The target was extracellular superoxide dismutase [Cu-Zn] from Caenorhabditis elegans.

Target sequence: EVIRARAYIFKAEAGKIPTELIGTIDFDQSGSFLKLNGSVSGLAAGKHGFHIHEKGDTGNGCLSAGGHYNPHKLSHGAPDDSNRHIGDLGNIESPASGDTLISVSDSLASLSGQYSIIGRSVVIHEKTDDLGRGTSDQSKTTGNAGSRLACGTIGTVEERILETTTASLPPVTQSQPIGSSSYYYSTFYLPIILYFLLSRIL

Starting minibinder sequence: MATYTPDDARTLSGAAAIVRDYYGSPAFIRNLSDEEYRVWQRIDSLFEELGRKPTDAEIERLLSESRRDLLRRLARAALEAAS

Predicted complex (target, then binder):
Amino acid sequence: EVIRARAYIFKAEAGKIPTELIGTIDFDQSGSFLKLNGSVSGLAAGKHGFHIHEKGDTGNGCLSAGGHYNPHKLSHGAPDDSNRHIGDLGNIESPASGDTLISVSDSLASLSGQYSIIGRSVVIHEKTDDLGRGTSDQSKTTGNAGSRLACGTIGTVEERILETTTASLPPVTQSQPIGSSSYYYSTFYLPIILYFLLSRIL
Amino acid sequence: MATYTPDDARTLSGAAAIVRDYYGSPAFIRNLSDEEYRVWQRIDSLFEELGRKPTDAEIERLLSESRRDLLRRLARAALEAAS
Repeated sequence: EVIRARAYIFKAEAGKIPTELIGTIDFDQSGSFLKLNGSVSGLAAGKHGFHIHEKGDTGNGCLSAGGHYNPHKLSHGAPDDSNRHIGDLGNIESPASGDTLISVSDSLASLSGQYSIIGRSVVIHEKTDDLGRGTSDQSKTTGNAGSRLACGTIGTVEERILETTTASLPPVTQSQPIGSSSYYYSTFYLPIILYFLLSRIL
Repeated sequence: MATYTPDDARTLSGAAAIVRDYYGSPAFIRNLSDEEYRVWQRIDSLFEELGRKPTDAEIERLLSESRRDLLRRLARAALEAAS
């Protein structure tokens, strides 16, 4: 079950492969709640629409990401509305200078299940999302959030990638007492029962 | 649809305007197939990105040939439903 993900957020650049990384967002699933934490740089002061879009394809200035993730074909709304897109995460707010801090919790978007957001994208928009409360018809579709400033694909993360322990395992040892054989040790190279686990994967 | 004619559906730009205007209601959106919904949604997003009606060329860069055909079919269906 996926409980963590990350999106690297790149500036939208029509006609180019995105190359300017402007921030990251980490996703943490805790029960039914999804938390998004991160920061991005370079946004104008004020509120910016903040949505999960259907596709993880960030090409064509983020237009290839498609629209808001909306598998149930509901109206655009605020995060606390019952009638909303799954991708409707409201707004983030940028200060006059410095990075935009992202701290969002949501009870509908999820990293797991039939409607998982893994492999889709986050998109940050130019203008304020009116949360479905505007006067135009587009309030119920796009929220009038304007052009796409940046986006990033939502990918799973490897829990142990930051440890440099091919090791091992040694053996094995303390907190490795039981059949949670899922925790090992790594290896240097190991005793009999264990080293036959050493396949030559090198 | 008093503001659109069948000729408006012959261009991609005109078809896009018809489709955005006619299928913008949440009630109609639920009746679209998944692929029809995606075509509508991409058109709606392009209007949002541009802040104006897209040109034929802009729509050609956005939609594959099959989706452009679907866009035209949706526009004609909207005109017939309104007549």

All structures here were computed, and the effect of each mutation was inferred from how a prediction rated the interface, not from measurement.

The first design, Gly24Glu/Arg38Lys/Arg42Leu, was expected to reduce affinity sharply against the starting binder, the initial reference. In that binder's helix 4, Arg38 had formed a salt bridge with target Glu54, and Arg42 had hydrogen-bonded to the backbone of target Leu63 and Ser64. Binder Gly24, in a loop, had only grazed target Thr141. The mutant could not be placed reliably, and no single mutation could be blamed.

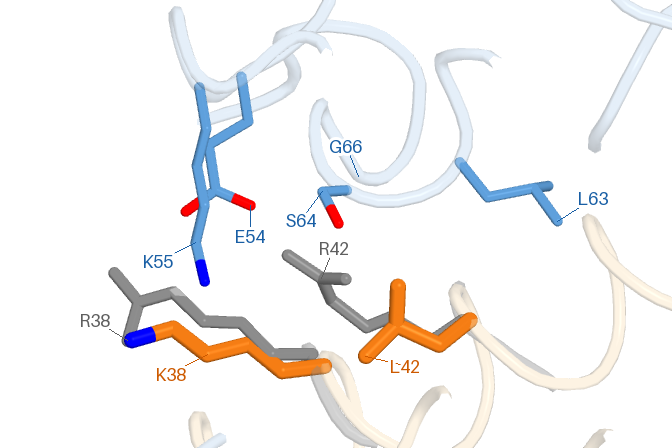
Arg42Leu and Arg38Lys near target Glu54, Lys55, Leu63 and Ser64, with old side chains gray, new ones orange and target residues blue. In every panel, a dashed line is a polar contact in that particular model; the text counts only contacts that most of the models share.

Glu48Asn alone was expected to reduce affinity greatly. From helix 4, the glutamate had hydrogen-bonded to target Thr142 and to the backbone of target Ala145 and Gly146. With asparagine, no dependable binding mode emerged, suggesting that this part of the target needed glutamate's reach, its charge or both.

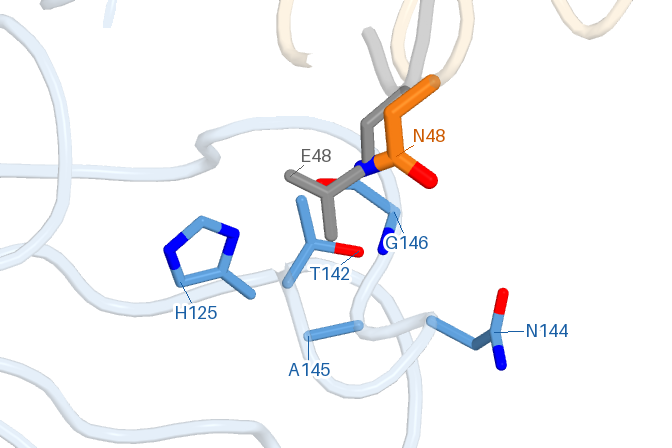
Glu48Asn with target Thr142, Ala145 and Gly146.

For Arg30Tyr/Glu49Gln, a large reduction in affinity was expected. Binder Arg30 in helix 3 had only brushed target Lys73 and Leu74, whereas Glu49 in helix 4 had rested against target Leu63 and Ser147 and hydrogen-bonded to the backbone of target Arg148. Losing that carboxylate seemed the likelier cause, but the mutations were not separated and the new placement was uncertain.

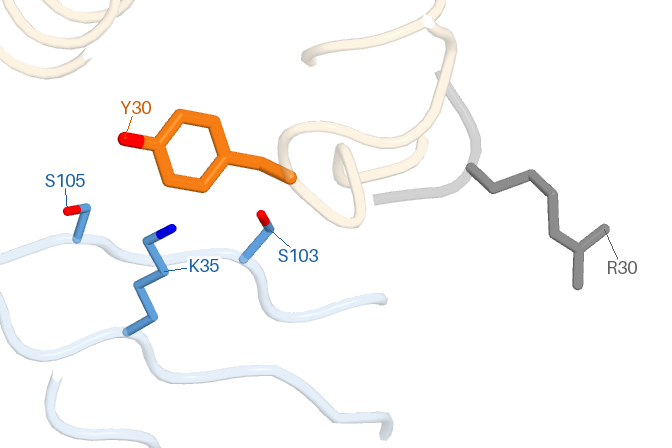
Arg30Tyr with target Lys35, Ser103 and Ser105, the old binder overlaid on the new pose.

Arg42Leu by itself was expected to enhance affinity, and this design became the reference. The leucine gave up arginine's hydrogen bonds to the target backbone and made only light contact with target Leu63 and Gly66, so added contacts did not explain the gain. A compact, helix-favoring hydrophobe may have suited the neighborhood of target Leu63 better than a long, charged side chain. The result also pointed to Gly24Glu, Arg38Lys or the combination as the trouble in the first design.

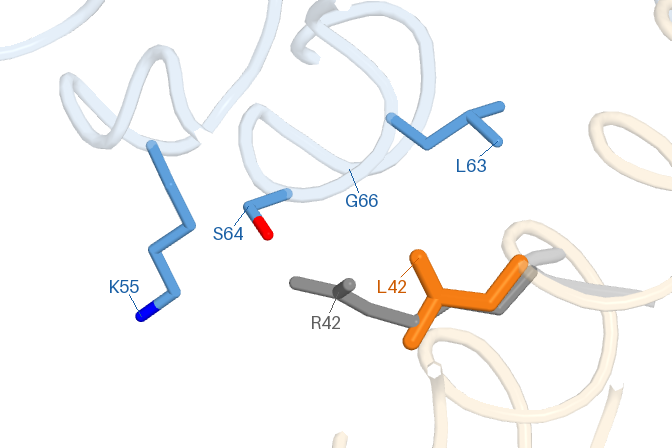
Arg42Leu with target Leu63, Ser64 and Gly66.

Arg20Gln/Pro26Leu/Asp34Met was expected to reduce affinity relative to the new reference. In the binder's helix 4, Met34 traded a salt bridge with target Lys73 for packing against target Pro71 and Lys73. Binder Gln20 in helix 2 kept little of arginine's contact with target Gln138, while Leu26 in helix 3 settled against target Ser75. The lost salt bridge may have contributed, and new hydrogen bonds from binder Asp44 to target Gln138 evidently did not offset the combined cost.

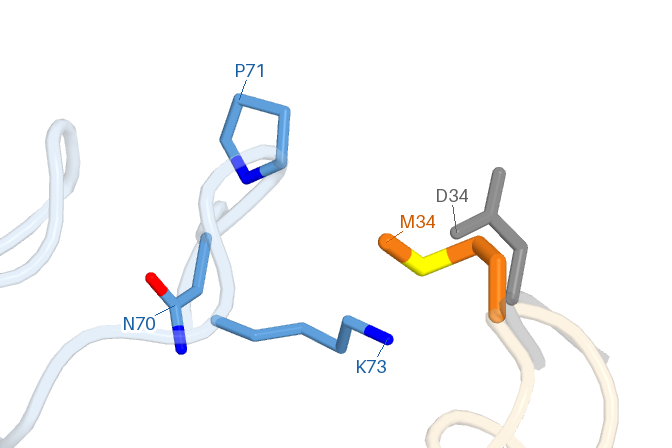
Asp34Met with target Asn70, Pro71 and Lys73.

Reduced affinity was expected from Glu49Asp/Arg67Glu. Binder Asp49 kept the contacts with target Leu63, Ser147 and Arg148, and position 67 in helix 6 had no lasting contact before or after. The contacts thus left the decline unexplained, although a shorter side chain might have held the same partners with poorer geometry.

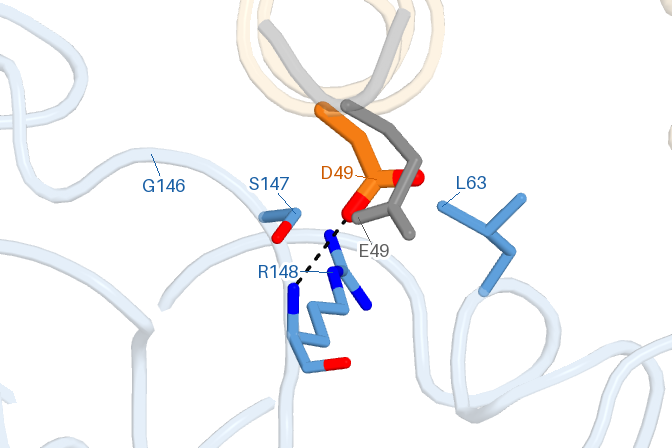
Glu49Asp with target Leu63, Ser147 and Arg148.

Arg38His/Glu60Arg was expected to leave affinity about unchanged and was not kept. Binder His38 replaced the salt bridge to target Glu54 with a hydrogen bond and lay against target Lys55, where arginine had brought two positive charges together. Lost attraction and relieved repulsion may have roughly cancelled. Position 60 in helix 5 made no persistent contact with the target.

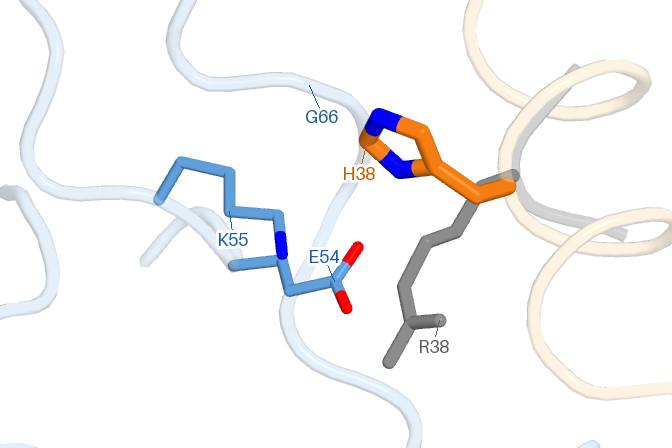
Arg38His with target Glu54, Lys55 and Gly66.

With Arg10Lys/Arg38His, a slight enhancement of affinity was expected, and both mutations entered the reference. Binder His38 again engaged target Glu54 and Lys55, while position 10 in helix 1 stayed out of the interface. A largely neutral ring plausibly suited these adjacent opposite charges. Since the same histidine contacts had brought no gain in the previous design, however, the small benefit could not be assigned to either mutation.

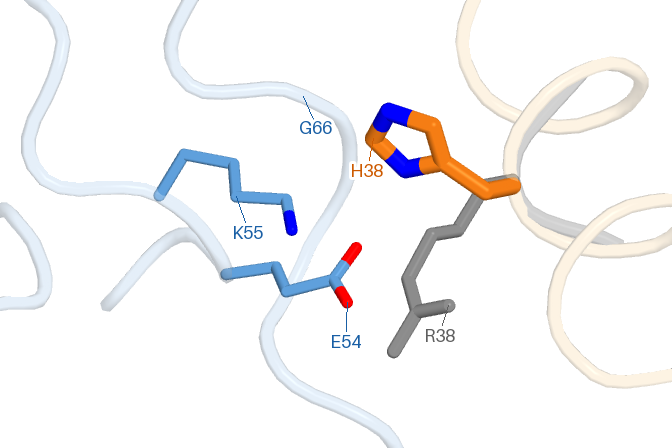
Arg38His beside target Glu54, Lys55 and Gly66.

Leu12Pro/Glu60Arg/Arg73Ala was expected to reduce affinity. None of these binder positions, in helices 2, 5 and 6 respectively, held a steady contact with the target, so the effect was presumably indirect. Proline lacks the backbone NH used in helical hydrogen bonding and may have disturbed helix 2, though it was not tested alone.

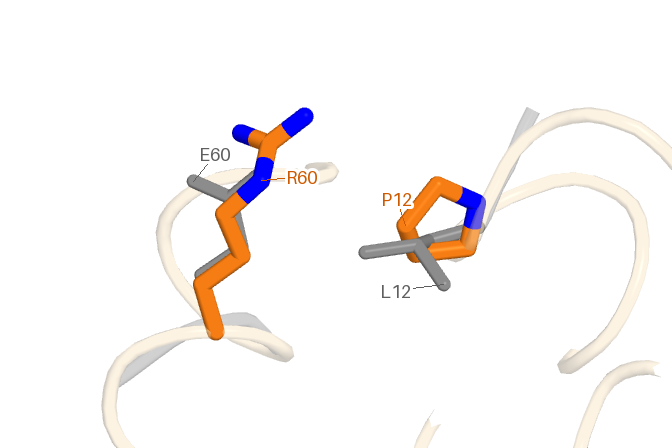
Leu12Pro and Glu60Arg, with no target residue near enough to draw.

Essentially no change in affinity was expected for Gly24Pro/Arg73Ala, and the reference stood. Binder Pro24 reached from its loop to target Asp137, and Ala73 remained uninvolved. Further packing appeared elsewhere, including binder Pro26 against target Lys140, but the extra contact brought no net predicted benefit.

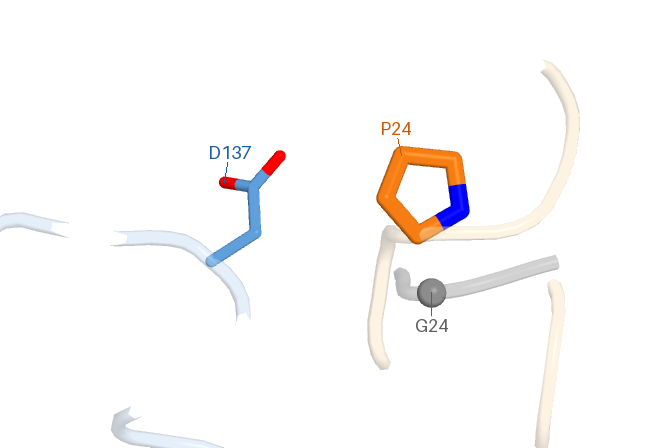
Gly24Pro with target Asp137.

Glu48Asp/Glu49Asp was expected to reduce affinity severely. Both side chains kept their charge while losing a methylene group. Binder Asp49 retained its partners, but Asp48 lost the backbone hydrogen bond to target Ala145 and the packing against target Gly146. Negative charge alone was evidently not enough, and glutamate's length probably mattered for engaging this target loop.

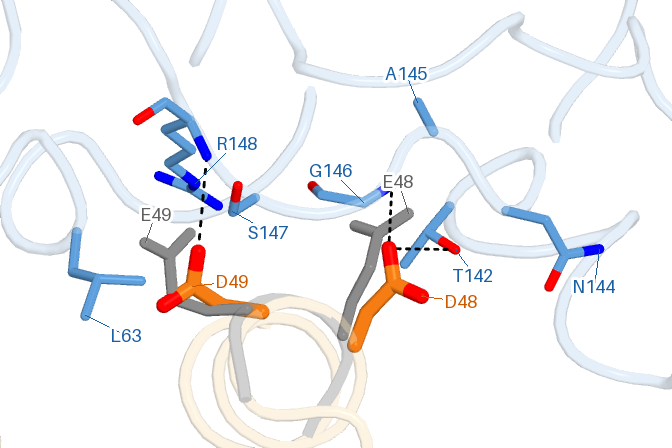
Glu48Asp and Glu49Asp with target Leu63, Thr142 and Asn144 through Arg148.

Asp34Glu/His38Tyr/Trp40Tyr, all in helix 4, was expected to enhance affinity slightly and became the reference. Binder Tyr38 gave up the hydrogen bond to target Glu54, lay against target Lys55 and Gly66, and hydrogen-bonded to the backbone of target Ser64. Binder Glu34 lost the salt bridge to target Lys73, and Tyr40 only skimmed target Thr141, where tryptophan had packed. Binder Leu32 and Gln41 lost hydrogen bonds, while helix 3 gained packing along target Lys73, Leu74 and Ser75 through its Pro26 and Arg30. That packing and the reach of Tyr38 may have outweighed the losses, but no mutation was isolated.

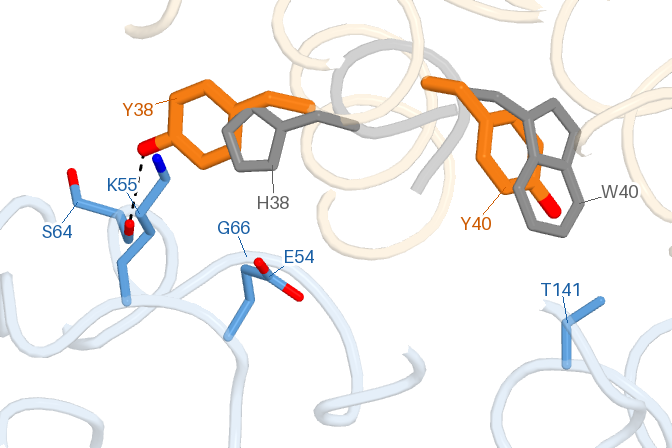
His38Tyr and Trp40Tyr with target Lys55, Ser64, Gly66 and Thr141.

After Arg20Met/Asp44Gln, affinity was expected to stay much the same, and neither mutation was carried forward. Binder Met20 let go of target Gln138, and Gln44 in helix 4 exchanged a hydrogen bond to target Thr141 for packing against target Thr142. Among other shifts, binder Glu48 lost its bond to target Ala145 but gained a salt bridge with target Arg148. The original contacts at positions 20 and 44 appeared replaceable, perhaps because of this compensation.

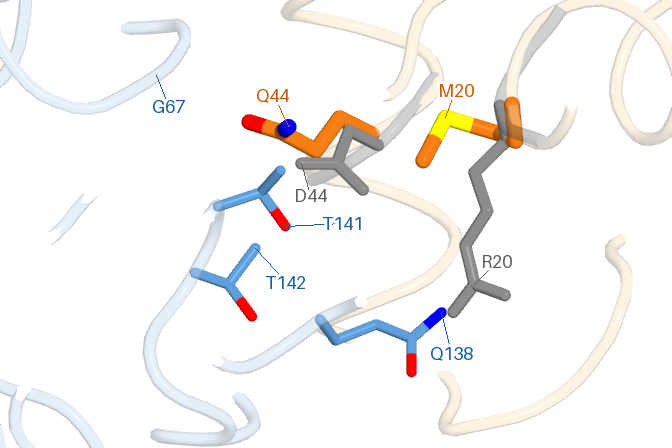
Asp44Gln and Arg20Met with target Gln138, Thr141 and Thr142.

Pro26Tyr was expected to reduce affinity markedly. The tyrosine still lay against target Leu74 and Ser75, but binder Ile29 and Arg30 lost their packing with target Lys73, and binder Tyr38 lost its hydrogen bond to target Ser64. Although some earlier contacts returned, the larger ring, or the loss of proline's rigidity, probably changed how helix 3 sat on the target.

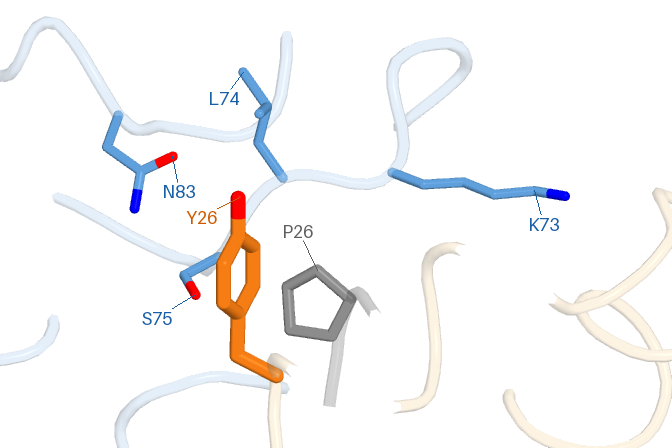
Pro26Tyr with target Lys73, Leu74, Ser75 and Asn83.

Pro26Trp brought a steep reduction in expected affinity. Tryptophan kept contact with target Ser75 but not Leu74, and again binder Ile29 left target Lys73 and binder Tyr38 lost its bond to target Ser64. The shared pattern suggested that this site could not take a bulky aromatic without disturbing contacts elsewhere.

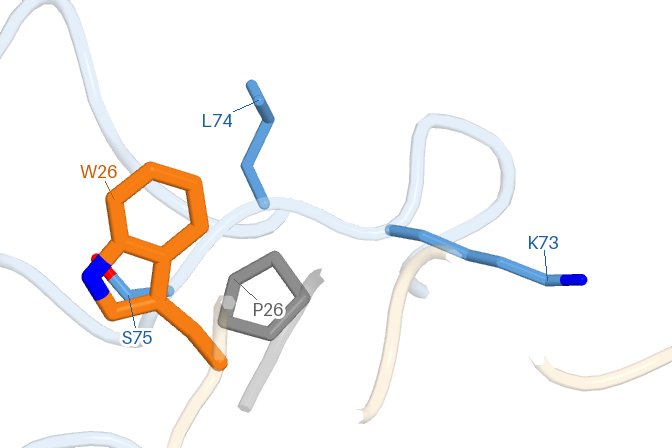
Pro26Trp with target Lys73, Leu74 and Ser75.

Ser45Asp/Glu48Asn was expected to reduce affinity greatly, and its position on the target was uncertain. Binder Ser45 in helix 4 had hydrogen-bonded to target Arg148. Aspartate could in principle pair with that arginine, but it did not rescue Glu48Asn, which had already been damaging alone. Its own effect remained unknown.

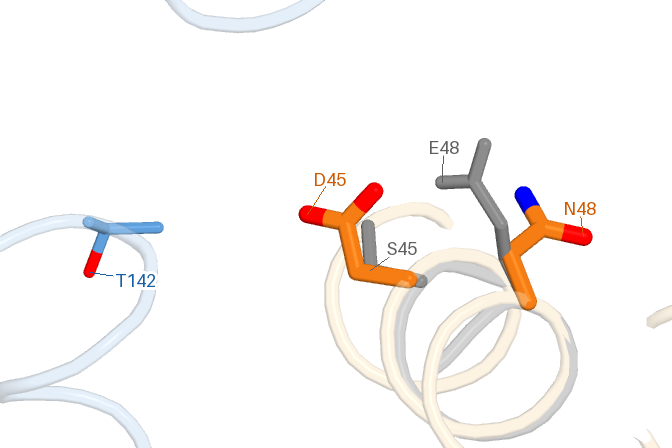
Glu48Asn and Ser45Asp with target Thr142, the old binder overlaid on the new pose.

From Ser45Met/Glu49Ser, much reduced affinity was expected, with no trustworthy complex to inspect. Both original binder residues had hydrogen-bonded to target Arg148. Methionine lacks serine's hydroxyl, and serine lacks glutamate's length and charge, so the pair probably removed both links to that residue.

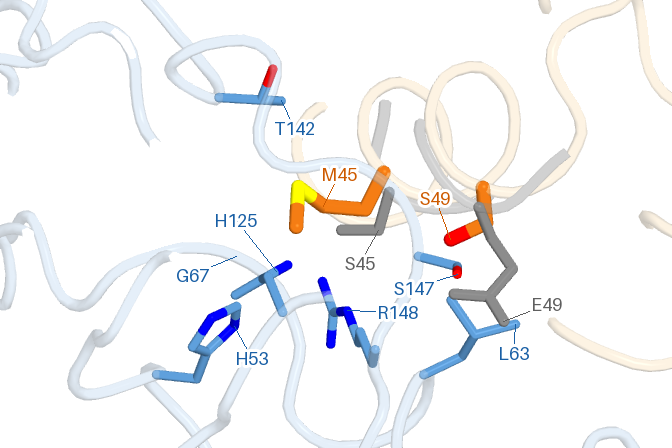
Ser45Met and Glu49Ser with target Leu63, Ser147 and Arg148.

Tyr37His/Gln41Thr/Glu48Thr was expected to reduce affinity sharply. In the reference, binder Tyr37 had hydrogen-bonded to target Asn70 and leaned on target Lys73, while binder Gln41 had covered target Gly66 and Gly67. All three mutations shortened side chains along the binding face of helix 4, and the β-branched threonines may also have destabilized the helix. No reliable pose was found, and their effects could not be separated.

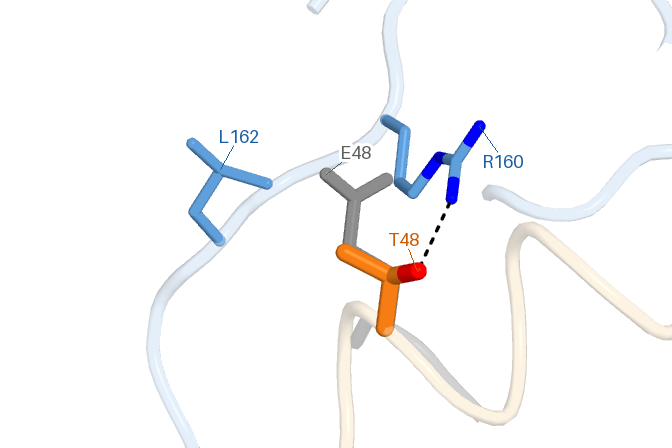
Glu48Thr with target Arg160 and Leu162, the old binder overlaid on the new pose.

For Arg20Leu/Tyr38Asp/Glu48Asn, the expected reduction in affinity was large, and the binding mode was unresolved. Glu48Asn could have accounted for this by itself. Binder Asp38 also removed the aromatic ring and may have been repelled by target Glu54, while the effect of binder Leu20 on the contact with target Gln138 could not be judged.

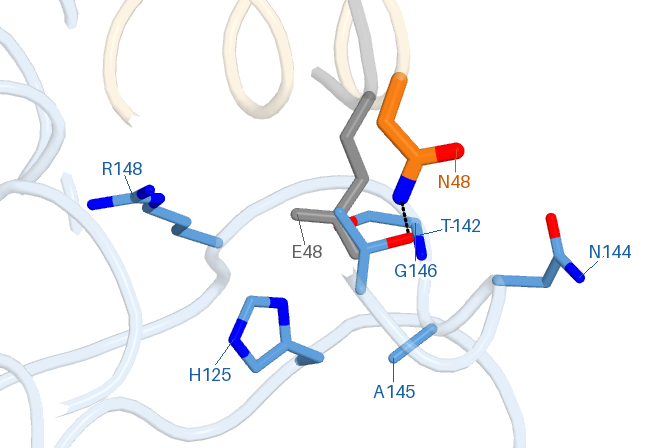
Glu48Asn with target Thr142, Ala145, Gly146 and Arg148.

The best design overall carried Arg10Lys/Asp34Glu/Arg38Tyr/Trp40Tyr/Arg42Leu. Together these mutations were expected to enhance affinity greatly over the starting binder, and the interface was predicted with confidence.

Final sequence: MATYTPDDAKTLSGAAAIVRDYYGSPAFIRNLSEEEYYVYQLIDSLFEELGRKPTDAEIERLLSESRRDLLRRLARAALEAAS

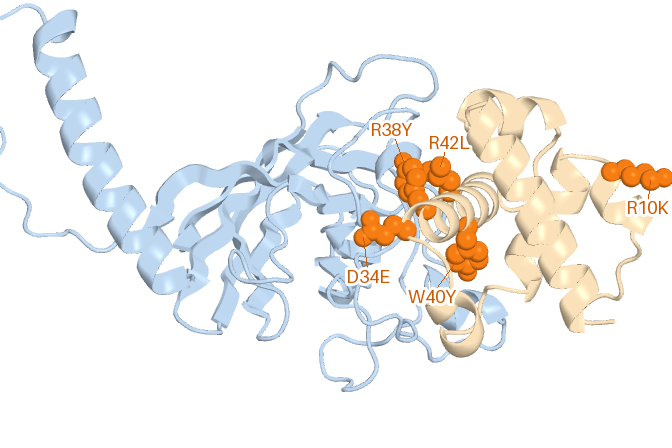
The whole final complex, with the target pale blue, the binder pale orange and side chains that differ from the start as orange spheres.

The predictions favored a binder whose helix 4 laid polar side chains along the target's loops, often bonding to their backbone. Binder Glu48, reaching target Thr142, Ala145 and Gly146, was the clearest requirement. Glutamate at binder position 49 and serine at 45, both bonded to target Arg148, also looked worth keeping, as did binder Tyr37 and Gln41, although these four were changed only in combinations. Leucine was preferred to arginine at binder position 42. At position 38, a neutral ring able to hydrogen-bond, as in tyrosine, appeared to suit the surface around target Lys55 and Ser64. On the flanks, the favored design held its compact Pro26 against target Leu74 and Ser75, its Ile29 and Arg30 against target Lys73, and its Leu62 against target Asn60 and Leu63. Binder positions 20, 34, 40 and 44 tolerated some change. The predictions argued against shortening or neutralizing the glutamates at 48 and 49, against large aromatics at 26 and, more tentatively, against proline at position 12 in helix 2.